# Side-chain recognition between a minibinder and a photolyase

The target is deoxyribodipyrimidine photo-lyase from an Armatimonadota bacterium, possibly a single domain of the enzyme. The binder is a helical miniprotein of 64 residues. All structures and binding outcomes described here come from computational prediction, and none has been measured.

Target sequence: MKQVVWLLEDSLGPIDPALKALTEAPAVYIYDEERLRTHPTSFKRLFFIYESLVETFAGRSAPCEIRRGNLVREMIDFCRKYGAEEIHVTRSPSPAYRLWTEQLRHTLVVVEYAPETLVKWSGRPPRRFLELWERAYPQLLPEAGAASDEAEES

Starting design: MANSKEMLEILIELLKKLAREQNMTPEELAKEFEEFRKSFEGKSYRRFGITPEEFIEAFKELIQ

The binder's first helix lies across a largely nonpolar surface. Near its start, binder M7 rests on target F57 and I66, and binder I10 on target I66, R67 and R68. In the middle, binder L8 meets target Y50, binder L11 meets target L46, F47 and Y50, and binder L14 lies against target Y31, E33, L36 and R68. Further along, binder L15, L18 and A19 gather around target F43.

Binder K17 and E21 form salt bridges with target E33 and R37, respectively, although K17 also lies near the like charge of target R68. The second and third helices bring binder F36, F40 and F55 against target F47.

Substitutions always refer to the binder. Each variant is compared with the parent sequence, meaning the best design up to that point.

## L11F/F40M

Predicted affinity increases with L11F/F40M. In the first helix, binder F11 keeps the leucine's contacts with target L46, F47 and Y50 and also reaches Y31. A broad ring plausibly fills this aromatic-rich site more completely. In the second helix, binder M40 gives up the phenylalanine's contact with target F47 and finds no steady partner.

The pose shifts, and the backbone of binder M1 gains a hydrogen bond to that of target A62, while a few contacts along the first helix lapse. This variant alone cannot divide the credit between the substitutions. Both enter the parent sequence.

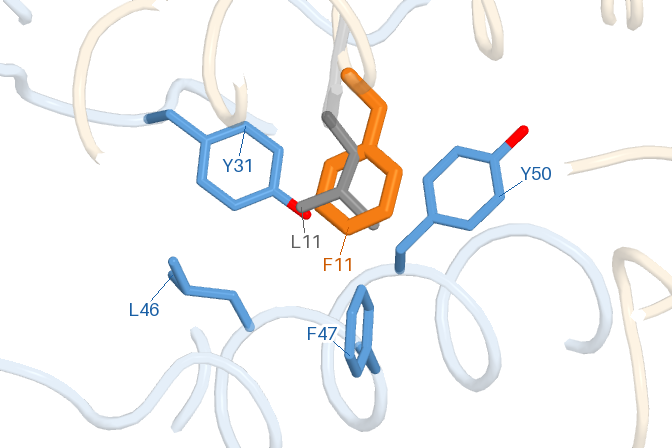
L11F beside target Y31, L46, F47 and Y50, with the old side chain in gray, the new one in orange and target residues in blue. Throughout, dashed lines are the polar contacts of just the one model drawn; the discussion ignores those that don't recur across predictions.

## M7Q

M7Q is predicted to destabilize the complex. Binder M7, early in the first helix, covers target V54, F57 and I66. Glutamine retains only I66 of these and forms a hydrogen bond to the backbone of target C64. Binder M1 also loses its backbone bonds to target S61 and A62. The new polar contact apparently does not repay the lost packing, and methionine stays.

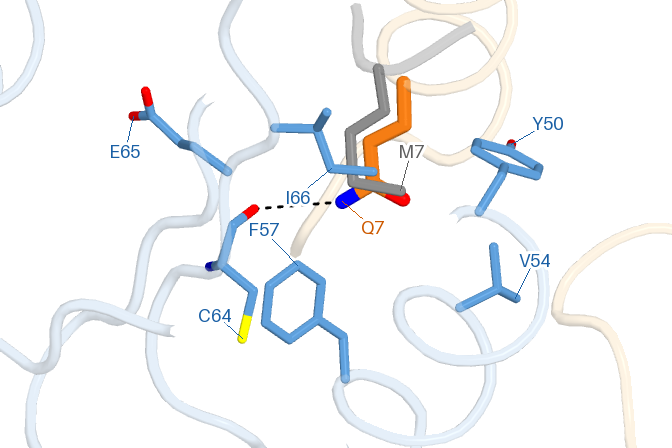
M7Q with target Y50, V54, F57, C64, E65 and I66.

## F11P

Predicted affinity decreases sharply with F11P. The ring of binder F11 had joined target Y31, L46, F47 and Y50, and with proline the model finds no reliable binding arrangement. Proline lacks both that reach and the backbone NH needed within a helix, so it probably disturbs the helix as well as emptying the site. The parent sequence is retained.

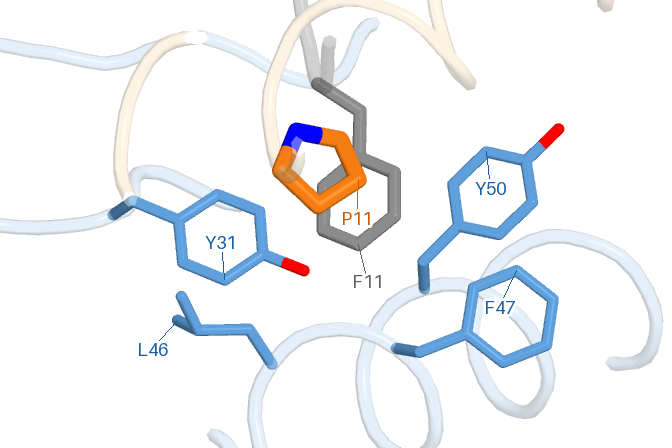
F11P with target Y31, L46, F47 and Y50.

## L15Q

The L15Q variant underperforms in silico. Binder L15, a turn beyond F11, nestles against target F43, L46 and F47, whereas glutamine keeps only F43. The binder moves, gaining some contacts along the first helix but losing those of M1 and A2. An amide seems poorly suited to such nonpolar neighbors, and leucine is kept.

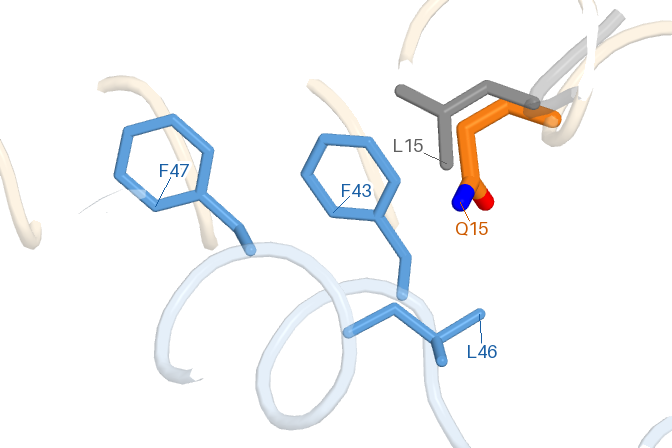
L15Q with target F43, L46 and F47.

## L14F

L14F is predicted to destabilize the complex severely. Binder L14 sits in the first helix against target Y31, E33 and L36, and its replacement leaves no pose that can be trusted. Phenylalanine is also hydrophobic, so the likely difficulty is shape, with a rigid ring too large for the available space. The substitution is discarded.

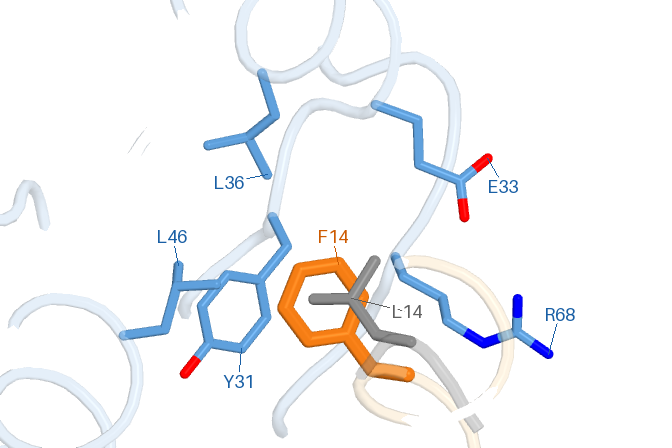
L14F with target Y31, E33, L36, L46 and R68.

## F33H

F33H outperforms the parent sequence in silico. Binder residue 33, in the second helix, lies against target F47 both before and after the change. Histidine keeps a flat aromatic face while being smaller and more polar, which might suit a partly exposed position, but the contacts themselves do not explain the gain. H33 is carried forward.

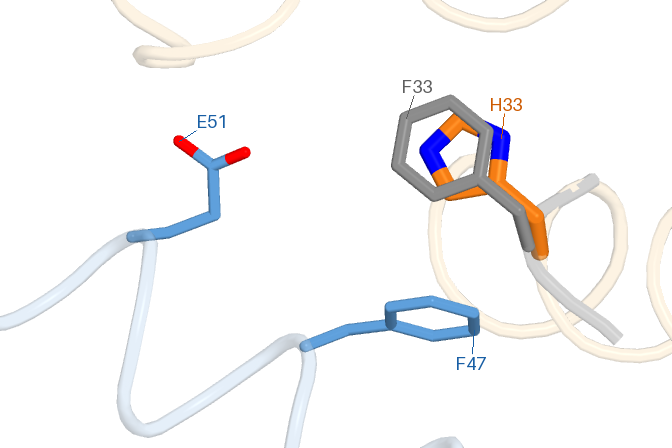
F33H with target F47 and E51.

## F11L/S44Y

With F11L/S44Y, predicted affinity decreases steeply. Of the target residues around binder F11, leucine holds only Y50, releasing Y31, L46 and F47. In a binder loop, S44 had no lasting partner, and tyrosine merely grazes target E51 and E55. The pose also changes. Lost packing at position 11 is the more evident suspect, though the pair does not separate the two effects. Neither substitution is kept.

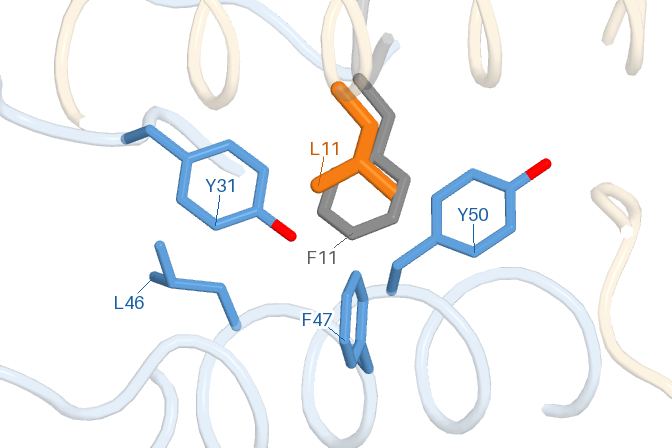
The F11L substitution of F11L/S44Y, with target Y31, L46, F47 and Y50.

## Q22R/S39E

Q22R/S39E is predicted to stabilize the complex. At the end of the first helix, binder R22 preserves the glutamine's packing on target F43 and adds a hydrogen bond to the backbone of target T41. Arginine suits this double role, having a long aliphatic stem and a tip rich in hydrogen bond donors.

In the second helix, binder S39 only brushed target Q139, while E39 forms a salt bridge with target K44. As the pose adjusts, binder E32 loses its own bridge to K44, and the backbone of binder I50 loses a hydrogen bond to target E51. Either substitution could underlie the net gain, and both join the parent sequence.

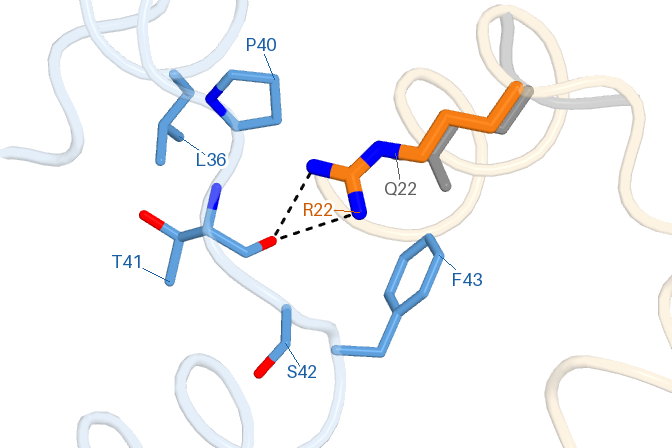
The Q22R substitution of Q22R/S39E, with target L36, P40, T41, S42 and F43.

## F11L

On its own, F11L greatly underperforms in silico. Binder L11 again touches target Y50 but not Y31, L46 or F47, and a new contact between binder Y45 and target E51 does not compensate. This single substitution isolates the value of phenylalanine over leucine in the current design, probably because the ring can span the whole site. F11 remains.

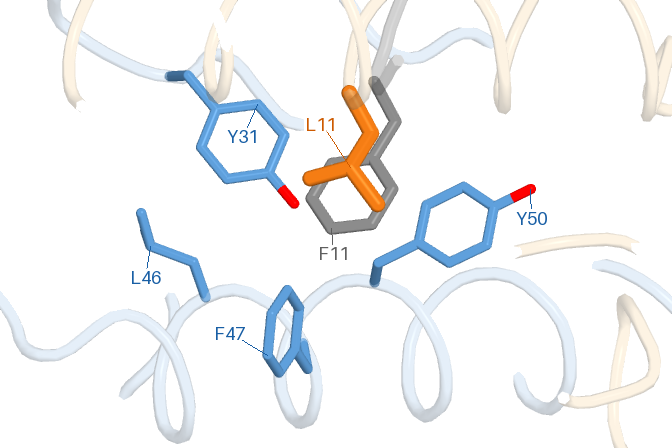
F11L with target Y31, L46, F47 and Y50.

## F11L/F36Y

A large decrease in predicted affinity follows F11L/F36Y. Binder L11 is once more left with target Y50 alone. In the second helix, binder Y36 maintains the phenylalanine's packing on target K44, F47, F48 and E51 and adds a hydrogen bond to E51. In the shifted pose, binder R37 also pairs with E51.

These polar gains do not rescue the variant. Since F11L is so costly by itself, the result says little about F36Y. The parent sequence is unchanged.

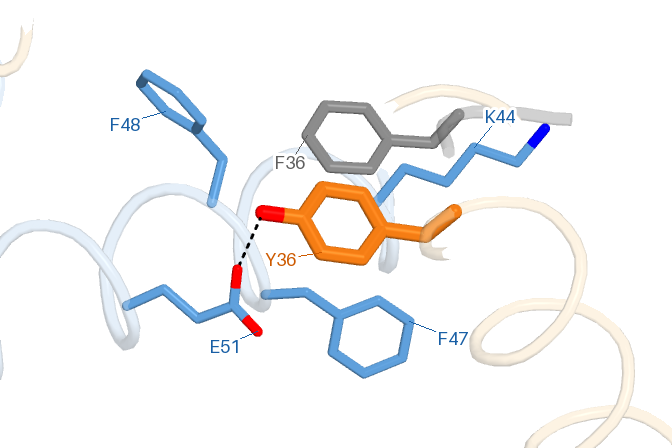
The F36Y substitution of F11L/F36Y, with target K44, F47, F48 and E51.

## L15Q/L18A

L15Q/L18A is predicted to destabilize the complex markedly. Binder Q15 contacts target F43 and L46 and hydrogen bonds to the F43 backbone, but loses F47. A turn further on, binder L18 had leaned on target L36 and F43, whereas alanine only skims L36, T41 and L46. The binder shifts, and its F11 loses target Y31.

The decline exceeds that of L15Q alone, suggesting that the bulk of L18 matters too, although the earlier comparison used a different parent sequence. Both leucines stay.

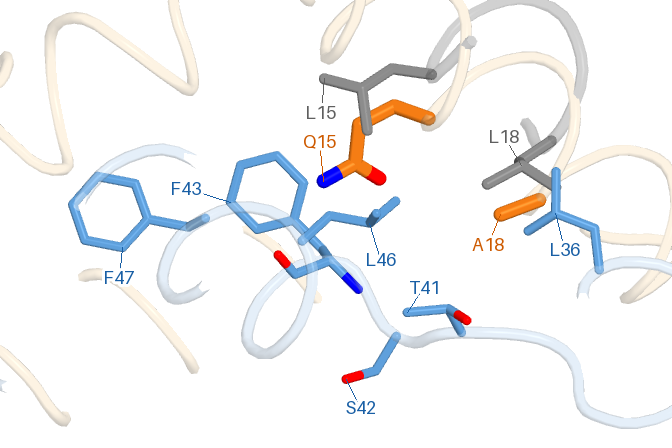
L15Q/L18A with target L36, T41, S42, F43, L46 and F47.

## K43F

Predicted affinity decreases with K43F. Binder K43, at the end of the second helix, makes only glancing contact with target E143, and phenylalanine does no more with target L140. The pose moves, bringing binder M7 onto target V54 and binder F48 onto target E55. The ring seems to find little to bury itself against, and it is not adopted.

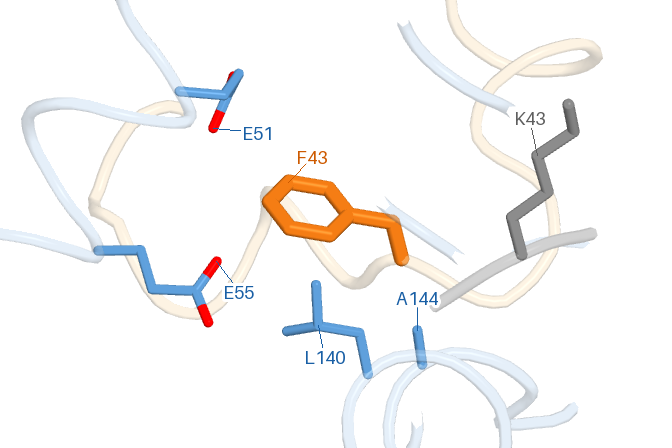
K43F with target E51, E55, L140 and A144, the old binder being superposed on the new pose.

## K43Q

K43Q underperforms in silico. The lysine's faint contact with target E143 disappears, and glutamine has no consistent partner, while binder F48 again meets target E55. Both an aromatic and a neutral polar replacement fare worse, so the positive charge may help near the target's acidic tail. The sparse contacts leave this uncertain. Lysine is retained.

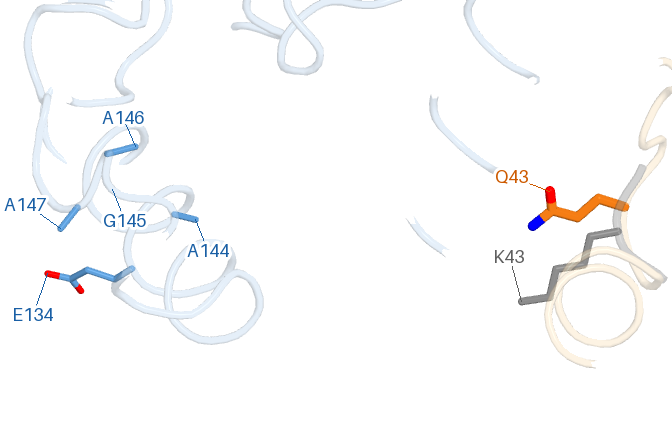
K43Q with target E134, A144, G145, A146 and A147.

## A2Q

A2Q leaves predicted affinity essentially unchanged. Binder A2, just ahead of the first helix, lightly touches target F57 and C64. Glutamine rests on target E65 and I66 and hydrogen bonds to the I66 backbone. Binder M7 and L14 also gain target C64 and R68, respectively. The cost of ordering and desolvating a flexible terminal residue may cancel these additions, and the parent sequence keeps alanine.

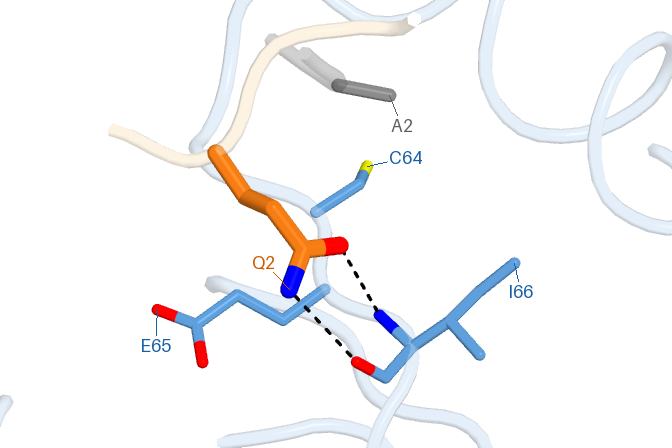
A2Q with target C64, E65 and I66, the old binder being overlaid on the new pose.

## S4L/S44F

S4L/S44F is predicted to destabilize the complex. At the start of the first helix, binder S4 brushes target Y50, and leucine adds only a light touch on V54. In the loop, binder S44 grazes target L141, while phenylalanine has no steady contact. The pose shifts and binder M7 gains target Y50, but neither larger side chain becomes well packed against the target. Both serines remain.

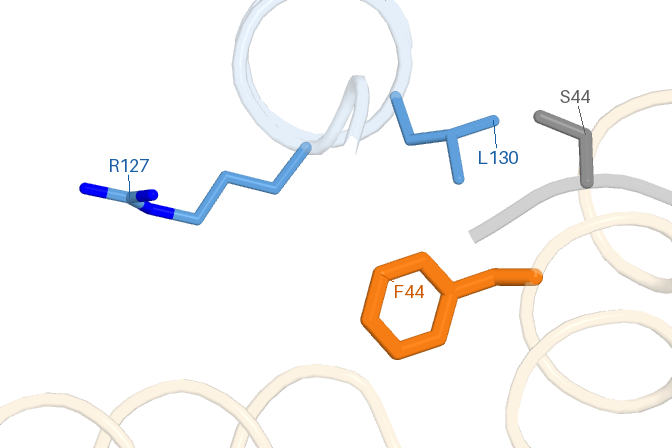
The S44F substitution of S4L/S44F, with target R127 and L130 and the old binder superposed on the new pose.

## S44F

S44F alone underperforms by a wide margin in silico. Binder F44 again loses the serine's slight contact with target L141 and finds no replacement. The binder repositions, with M7 reaching target V54, R37 pairing with target E51 and F55 meeting target W133.

These contacts do not account for the decline, which may reflect a loop that accommodates serine better than a bulky ring. The milder result for S4L/S44F hints that L4 offsets some of the cost. The substitution is dropped.

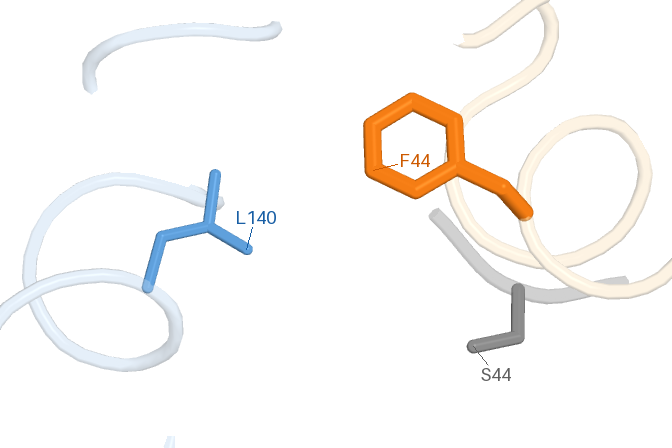
S44F with target L140, the old binder being overlaid on the new pose.

## L14N

Predicted affinity decreases drastically with L14N. Binder L14 had packed against target Y31, E33 and L36, and asparagine yields no dependable model of the complex. It is close to leucine in size but polar and less favorable in a helix. Taken with L14F, this suggests that the position needs both nonpolar character and a particular shape. Leucine stays.

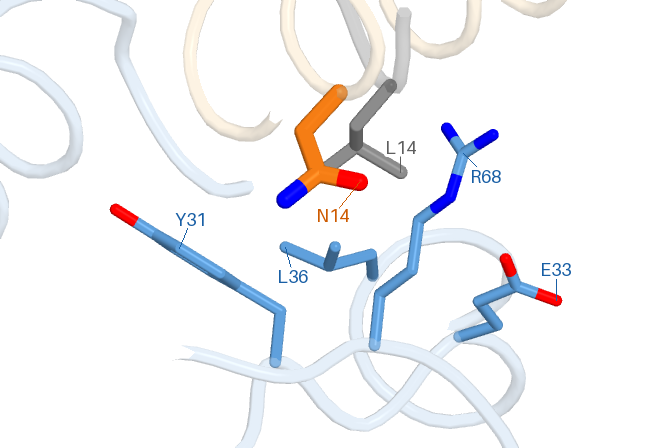
L14N with target Y31, E33, L36 and R68.

## The resulting design

The best design carries L11F/Q22R/F33H/S39E/F40M. It far outperforms the starting design in silico, and its interface is modelled with confidence.

Final sequence: MANSKEMLEIFIELLKKLARERNMTPEELAKEHEEFRKEMEGKSYRRFGITPEEFIEAFKELIQ

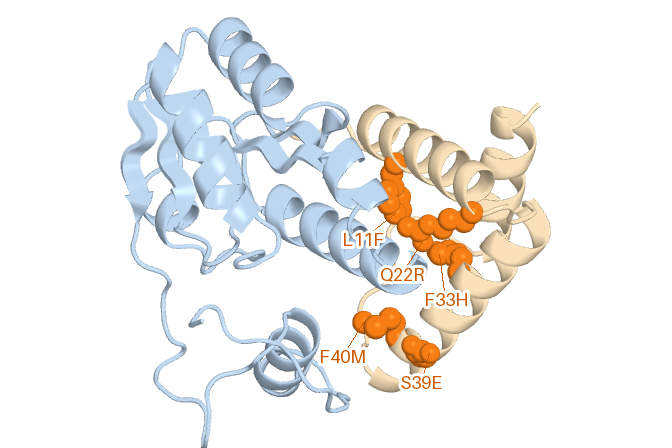
The whole final complex, with the target in pale blue, the binder in pale orange and side chains that differ from the start as orange spheres.

## What this target wants from a binder

The predictions favor a helix with a closely fitted nonpolar face. At its center, binder position 11 calls for phenylalanine, spanning target Y31, L46, F47 and Y50. Leucine is preferred at binder position 14, against target Y31, E33 and L36, and at 15 and probably 18, around target F43. Methionine at binder position 7 covers target F57 and I66.

In the second helix, binder L29, H33 and F36 enclose target F47, with histidine favored over phenylalanine at 33. Polar contacts border this core: binder K17 pairs with target E33, binder E35 and E39 with target K44, and binder R22 bonds to the backbone of target T41. R22 and E39 are supported only as a pair, and M40, which finally rests on target L130, was never tested alone.

The predictions disfavor proline or leucine at binder position 11, phenylalanine or asparagine at 14, and glutamine at 7 or 15. At the periphery they favor keeping lysine at binder position 43 and serine at 44, where phenylalanine finds no firm partner. An added hydrogen bond does not make up for lost core packing in these variants, so the predictions favor preserving the nonpolar fit first and placing polar contacts around it.